# Fitting an antibody Fv to a HIT domain-containing protein

The site on this HIT domain-containing protein from Pseudomonadota mixes acidic and basic side chains with a few aliphatic ones. A binder must compensate for the water it strips from charged groups without bringing like charges together.

Target: MTKTCPFCDIASDRILTETDLTLTINDGFPVSPGHLLVIPKRHFASALDATDAEMAELWRALRQAAQRMQTERGPNGFNIGVNVGAAAGQTLMHLHWHLIPRYQGDQPDPRGGIRRIFPALADYWSPHR

Starting Fv: VH: EVKLEESGGGLVQPGGSLKLSCAASGFTYSFFRMSWVRQTPDKRLELVAATGSSSKFTYYPDSVKGRFTISRDRAKNTLYLQMSSLKSEDTAMYYCTRNDDGKVPGLAYWGQGTLVTVSA VL: DIVMTQSQKFMSTSVGDRVTVTCKASQNIDDYLAWYQQKPGQSPKGLIYSATDRYSGVPDRFIGSGSGTDFTLTISNVQSGDLAEYFCQQSYEEPRTFGAGTKLELK

A model of the two together, with the target as the first chain:
């Protein structure tokens, strides 16, 4: 028996915004103030299986959420991403896009960004690593 | 197969009230947006109510705001439109609509309509 | 409110012809535009979503195009069954407004 999908029946008070094809919620384990998830309403695991309409609405929802976040919390940047497949660390098989606000000084050296998923190889700018 | 069947239309006097129902079948549990769209005698179309996963995400245009209330009963798979303070300009064919199963936008499914006539 | 303008209320055509129905938005709506067909005595039926994509079962001769403010529905090789009224609708923002419709008639 697989676990019940937590994104297939989201309590209405957790939903921040809703479009025709997407929902936006707060991440349950935020890594920064304002960390959001943008989720397709349809249950599927891989971004590769999204329709063009789903991808367009996901991006519009992400962009609008980032713009609202800029006004409300004033982040200095964002990391936006998705884990596709268990090899990439996906643990919930309902696609969810992360919007992670970044603030000046939240890391000593923020360079590398998404490359930090391979910490030993993330630094391409130092000559003697 | 997705089926939408409206009922509850009829003749009503100005100032009266009416409750429309839309029986829905052929789809799984979802957060899909459902709507009521009316077509007036001059054939113009207007979305008059929409609801998403909860009442928090409902929409009404100014023409009906405060007079119309959309609701859904998930246990019965039924969408409702409560209309009050009806005016002659509310005379129209009322359609229940739903988008596709989350794959594509737009009003993929339309019912057959139920006629509302408001006249003295 | 975003006004959707279909400048021609009626269009005459013949079987086999190519006809183009236009729809203009009062502001940019990107590709958030749908087309609906309503045959006499029937409820509306979805033709096109996202400006250019056909709903399942819609024949290839129905071609949506445009983005931003100017949109078209082109019907190639018109069939007698294409006698209907055609409506555009924007879903860019609420209220999700419709055009007034264009009725396609056979000569």
């Amino acid at each position: 028996m697989t676990k019940t999908c937590p994104f297939c029946d989201i309590a209405s008070d957790r939903i921040l915004t809703e479009t025709d094809l997407t929902l936006t919620i707060n991440d349950g384990f935020p890594v920064s103030p304002g960390h959001l998830l943008v989720i397709p309403k349809r249950h599927f695991a891989s971004a590769l299986d999204a329709t063009d309409a789903e991808m367009a609405e996901l991006w519009r929802a992400l962009r609008q959420a980032a713009q609202r976040m800029q006004t409300e919390r004033g982040p200095n940047g964002f990391n936006i991403g998705v884990n596709v497949g268990a090899a990439a660390g996906q643990t919930l098989m309902h696609l969810h896009w992360h919007l992670i606000p970044r603030y000046q000084g939240d890391q000593p050296d923020p360079r590398g960004g998404i490359r930090r998923i391979f910490p030993a190889l993330a630094d391409y700018w130092s000559p003697h690593r | 197969e997705v089926k939408l069947e409206e009922s509850g239309g009829g003749l009503v006097q100005p100032g009266g009230s009416l409750k429309l129902s839309c029986a829905a079948s052929g789809f799984t549990y979802s957060f899909f947006r459902m709507s009521w769209v009316r077509q007036t005698p001059d054939k113009r179309l207007e979305l008059v109510a929409a609801t998403g996963s909860s009442s928090k995400f409902t929409y009404y245009p100014d023409s009906v705001k405060g007079r119309f209330t959309i609701s859904r009963d998930r246990a019965k798979n039924t969408l409702y439109l409560q209309m009050s303070s009806l005016k002659s300009e509310d005379t129209a064919m009322y359609y229940c609509t739903r988008n596709d199963d989350g794959k594509v936008p737009g009003l993929a499914y339309w019912g057959q309509g139920t006629l509302v006539t408001v006249s003295a | 409110d975003i006004v959707m303008t279909q400048s021609q209320k009626f269009m005459s055509t013949s079987v086999g012809d190519r006809v183009t129905v236009t729809c203009k938005a009062s502001q940019n709506i990107d590709d958030y535009l749908a087309w609906y067909q309503q045959k006499p005595g029937q409820s509306p039926k979805g033709l096109i979503y996202s400006a250019t994509d056909r709903y399942s079962g819609v024949p290839d001769r129905f071609i949506g195009s445009g983005s931003g403010t100017d949109f078209t529905l082109t019907i190639s090789n018109v069939q007698s069954g294409d006698l209907a009224e055609y409506f555009c609708q924007q879903s860019y923002e609420e209220p999700r407004t419709f055009g007034a419709g264009t009725k396609l008639e056979l000569k």

All structures and outcomes here are computed from models of the interface, not measured. Numbering is sequential along each chain, and binder residues are marked heavy or light. Each candidate is compared with its parent, the best design so far.

## 1. Heavy Y29->L

Heavy Y29->L in CDR-H1 decreases predicted affinity. Neither version docks reliably, so contacts cannot explain the cost of losing the ring. The starting Fv remains the parent.

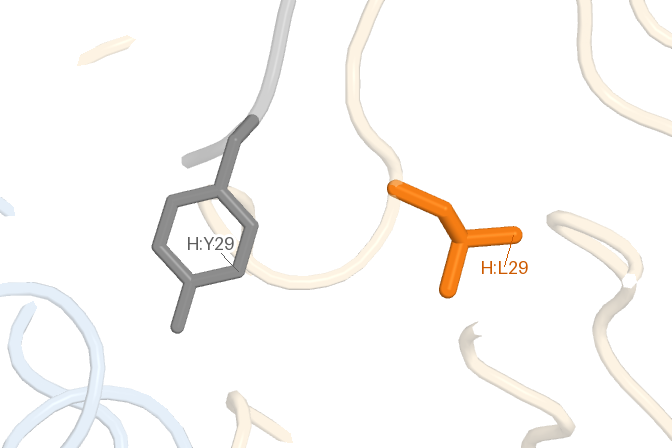
Heavy Y29->L, with no target residue near enough to draw; close-ups show old side chains in gray, new ones in orange and target residues in blue. Dashes in these pictures mark polar contacts in a single prediction; only those that persist from model to model count as bonds in the text.

## 2. Heavy V104->T

Heavy V104->T in CDR-H3 is computed to be favorable and is kept. The Fv now has a credible placement, with the threonine just grazing target L21. A hydroxyl may suit these polar surroundings better than a methyl, though so faint a contact explains little.

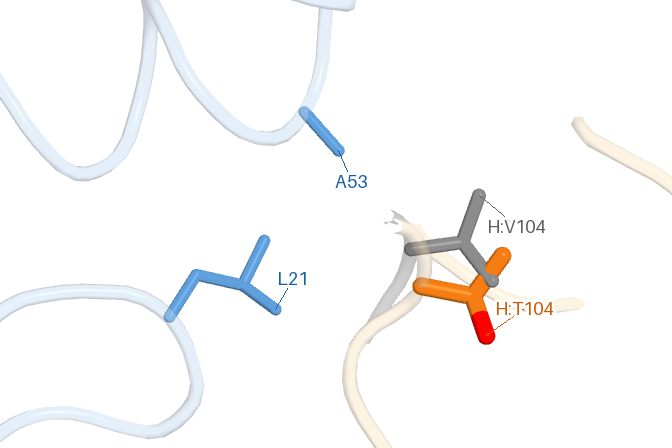
Heavy V104->T beside target L21 and A53.

## 3. Light R96->H

With light R96->H in CDR-L3, the Fv is far less likely to bind, by the model. The arginine forms a salt bridge with target D20, whereas the candidate cannot be placed reliably. Histidine is probably too short and too rarely charged to substitute, and arginine stays.

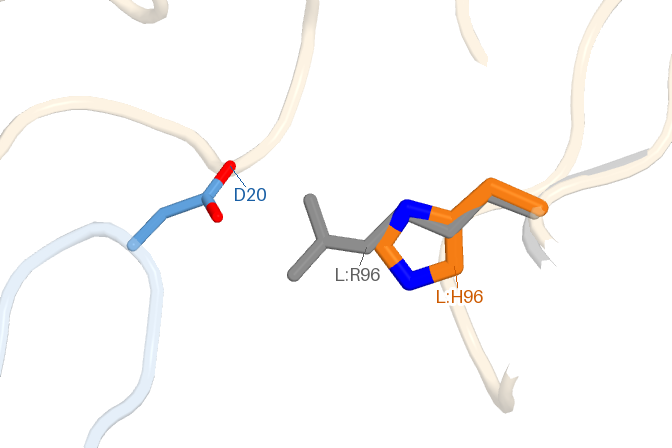
Light R96->H near target D20, overlaid on the parent's pose.

## 4. Heavy K103->E, light Y55->E

Heavy K103->E in CDR-H3 and light Y55->E in CDR-L2 together decrease predicted affinity sharply and are dropped. In the parent, the lysine rests against target T51 and R42, despite sharing the arginine's charge, while the tyrosine has no consistent partner. Glutamate might seem a better match for target R42, yet the candidate has no dependable pose. Either mutation could be responsible.

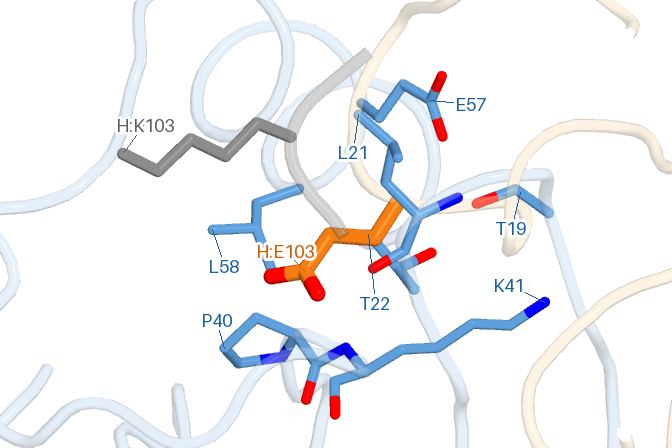
Heavy K103->E overlaid on the parent's pose, with target residues including L21, K41 and E57.

## 5. Heavy G52->S, heavy G102->N

The candidate with heavy G52->S in CDR-H2 and heavy G102->N in CDR-H3 far outperforms its parent in silico and replaces it. Both glycines only skim the target. The serine hydrogen-bonds to target E18, and the asparagine lies against target K41 and R42.

Nearby, heavy R33 gains a salt bridge with target D20, while heavy S53 and S54 gain hydrogen bonds to target K41 and E18, respectively. Heavy F31 gives up target C8, L23 and K41. The new polar network plausibly outweighs that loss, though each mutation's share is unknown.

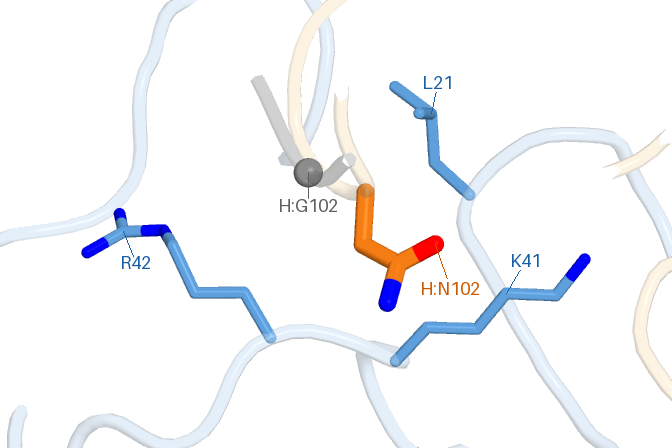
Heavy G102->N with target L21, K41 and R42.

## 6. Heavy R33->K, heavy T104->D, light Y32->L

Combining heavy R33->K in CDR-H1, heavy T104->D and light Y32->L in CDR-L1 is computed to be strongly unfavorable, so the parent stands. There, the arginine pairs with target D20, the threonine brushes target L21, and the tyrosine covers target E57 and R60. The candidate does not dock convincingly. A shorter cation, an added acid near target D20 and a missing ring could each contribute.

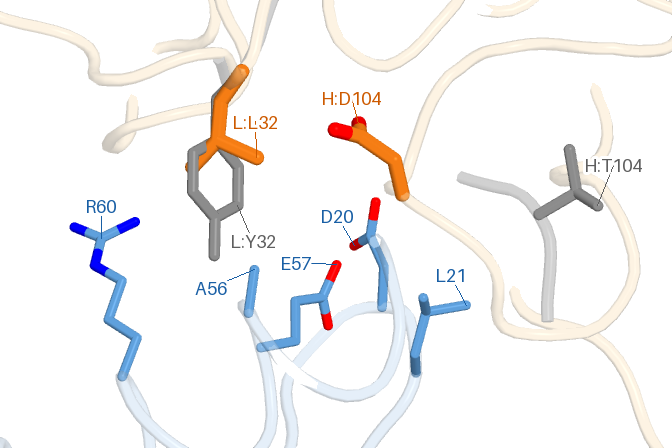
Light Y32->L and heavy T104->D on the parent's pose, with target D20, L21, A56, E57 and R60.

## 7. Heavy F32->P

Heavy F32->P in CDR-H1 increases predicted affinity and is carried forward. Neither residue keeps contact with the target, but heavy N99 gains a hydrogen bond to target D20. Proline may act indirectly by restricting the loop's shape.

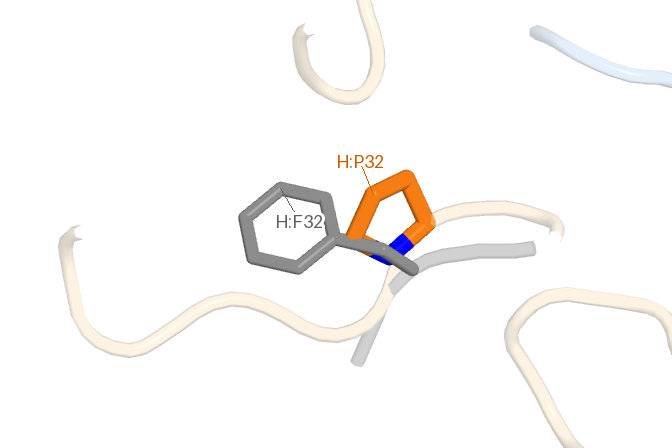
Heavy F32->P, with no target residue close enough to show.

## 8. Heavy S53->G, light Y92->W

With heavy S53->G in CDR-H2 and light Y92->W in CDR-L3, the Fv is more likely to bind, by the model, and becomes the parent. Glycine keeps the backbone hydrogen bond to target E18 but forfeits serine's side-chain bonds to target E18 and K41. Tryptophan, like tyrosine, lies against target R60 and makes a backbone hydrogen bond to it. A broader ring or a freer turn may help; the contacts do not settle which.

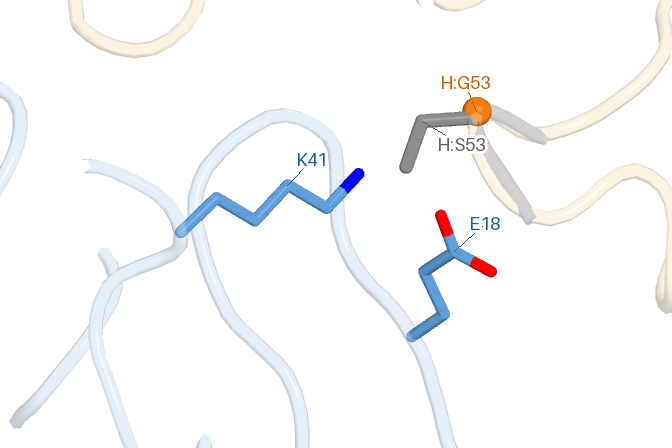
Heavy S53->G with target E18 and K41.

## 9. Heavy N102->R, heavy G106->H

Heavy N102->R and G106->H, both in CDR-H3, greatly decrease predicted affinity and are discarded. The arginine adds a backbone hydrogen bond to target T51, but loses asparagine's contact with target K41 and puts positive charge beside target R42. Histidine loses glycine's faint contact with target D20. The heavy R33 salt bridge and the contact of heavy K103 with target E54 also disappear. Repulsion is a plausible cause, but is not isolated.

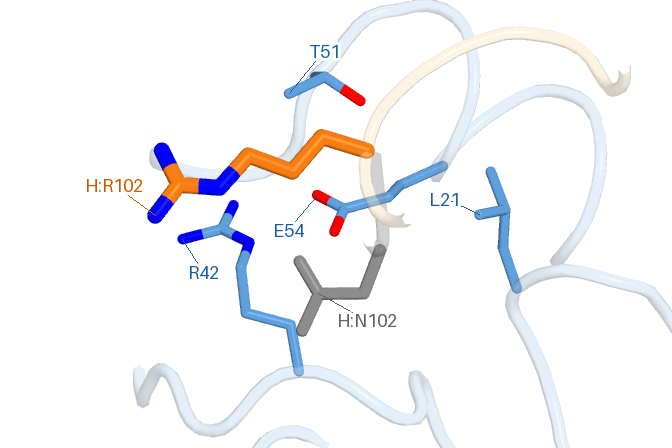
Heavy N102->R with target L21, R42, T51 and E54, the parent overlaid on the new pose.

## 10. Heavy S30->K, heavy N99->P, light D53->S

Heavy S30->K in CDR-H1, heavy N99->P in CDR-H3 and light D53->S in CDR-L2 are jointly computed to be favorable, and all are retained. Of the old residues, only the asparagine reaches the target, marginally at D20; none of the new ones does so consistently. Heavy R33 loses its salt bridge, and heavy N102 and K103 part from target K41 and E54, respectively. The contacts leave this gain unexplained.

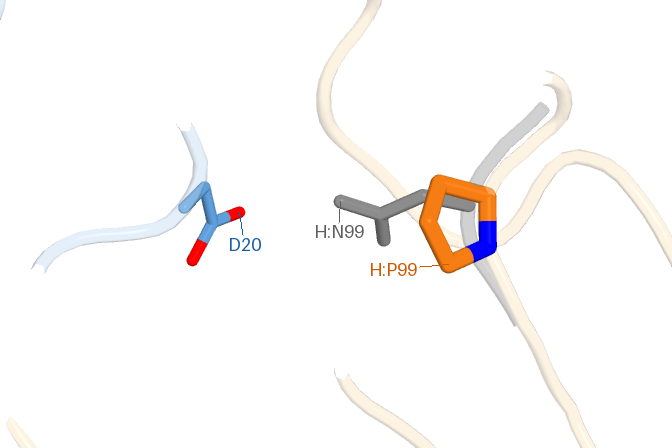
Heavy N99->P near target D20.

## 11. Heavy G53->W, light W92->Y

The candidate pairing heavy G53->W with the reversion light W92->Y underperforms in silico and is set aside. Both positions keep their backbone hydrogen bonds, and the new tryptophan adds packing against target E18, L23 and K41. Even the heavy R33 salt bridge returns. These additions apparently fail to offset losing the flexible glycine, the larger ring at target R60, or both.

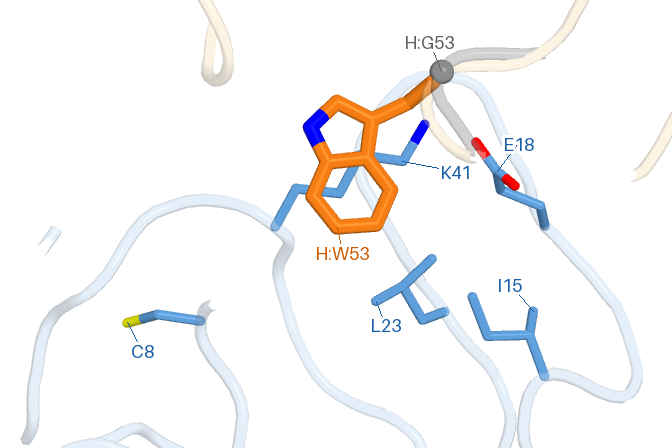
Heavy G53->W with target C8, I15, E18, L23 and K41.

## 12. Heavy K103->P, light Y32->L

Heavy K103->P with light Y32->L makes binding much less likely, by the model, leaving the parent unchanged. Proline keeps contact with target R42 and adds L21, while leucine keeps target R60 but loses E57. Light D30 and D31 gain salt bridges to target R60, yet light W92 loses its hold there and heavy N102 leaves target R42. The new ion pairs seem a poor exchange for the original fit.

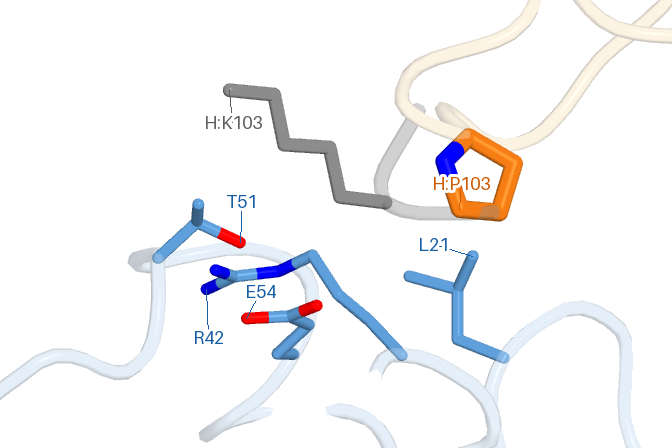
Heavy K103->P with target L21, R42, T51 and E54.

## 13. Heavy S52->G, heavy N102->G, light Y32->E

When the reversions heavy S52->G and N102->G accompany light Y32->E, predicted affinity decreases, and none is kept. The glycines give up a hydrogen bond to target E18 and close packing with target R42. Glutamate forms a salt bridge with target R60 but sits near the like-charged target E57. Heavy S54 and K56 also lose hydrogen bonds, suggesting that a loosened CDR-H2 is part of the cost.

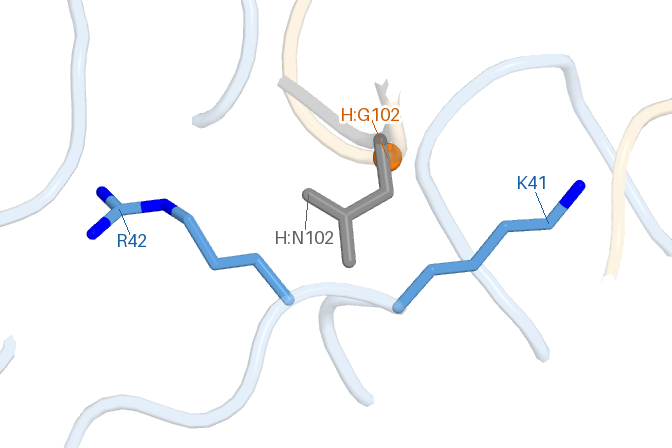
Heavy N102->G with target K41 and R42.

## 14. Heavy R33->Q

Heavy R33->Q is computed to be highly unfavorable and is rejected. The arginine only grazes target D20 in this parent, yet glutamine leaves the Fv without a reliable pose. The arginine may supply longer-range attraction or support the neighboring loops.

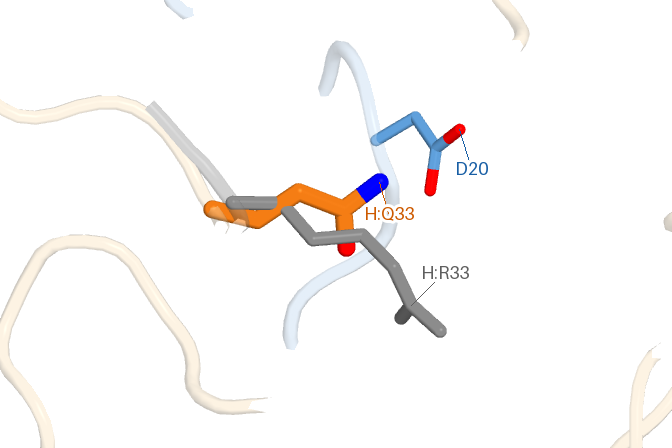
Heavy R33->Q near target D20, overlaid on the parent's pose.

## 15. Heavy S54->A, heavy F57->Y, light R96->Q

With heavy S54->A and F57->Y in CDR-H2, plus light R96->Q, the candidate underperforms severely in silico and is not adopted. In the parent, the serine hydrogen-bonds to target E18, the phenylalanine lies across target I15, T17 and E18, and the arginine pairs with target D20. No trustworthy pose remains. Candidate 3 makes the lost arginine a likely contributor, without clearing the other mutations.

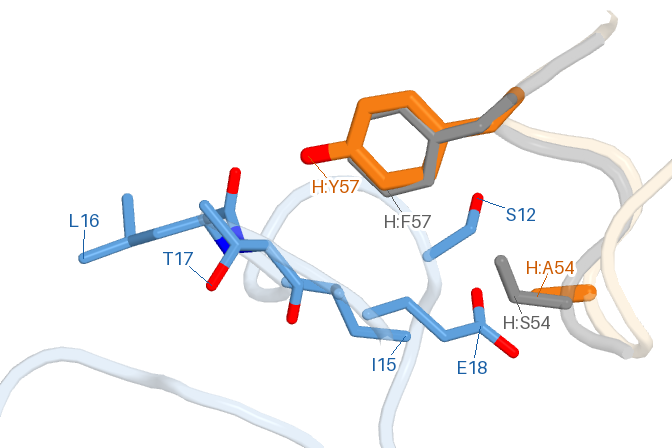
Heavy F57->Y and S54->A on the parent's pose, with target S12, I15, L16, T17 and E18.

## What the predictions favor

Candidate 10 is the best design overall, with predicted affinity far above that of the starting Fv.

Final Fv: VH: EVKLEESGGGLVQPGGSLKLSCAASGFTYKFPRMSWVRQTPDKRLELVAATSGSSKFTYYPDSVKGRFTISRDRAKNTLYLQMSSLKSEDTAMYYCTRPDDNKTPGLAYWGQGTLVTVSA VL: DIVMTQSQKFMSTSVGDRVTVTCKASQNIDDYLAWYQQKPGQSPKGLIYSATSRYSGVPDRFIGSGSGTDFTLTISNVQSGDLAEYFCQQSWEEPRTFGAGTKLELK

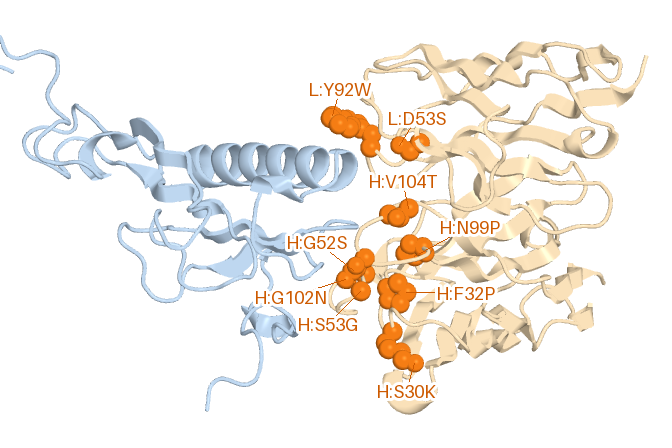
The final complex, with the target in pale blue, the binder in pale orange and side chains that differ from the start as orange spheres.

The predictions favor arginine near target D20, both at light 96, which forms a salt bridge, and at heavy 33. Around target E18 they favor small residues at heavy 52 to 54 that hydrogen-bond through hydroxyls and backbone. Alongside, heavy F57 supplies aromatic packing and heavy K56 bonds to the backbone of target S12 and I15.

Aromatic rings at light 32 and 92 cover target R60. In CDR-H3, neutral heavy N102 and long heavy K103 meet target R42, heavy P105 rests on target A53, and threonine is preferred to valine at heavy 104. Proline at heavy 32 appears to help indirectly.

The clearest thing to avoid is replacing either arginine. Combined mutations also argue, less directly, against arginine at heavy 102, acids at heavy 103 or 104, bulk at heavy 53 and losing the ring at light 32. Extra contacts alone do not ensure higher predicted affinity.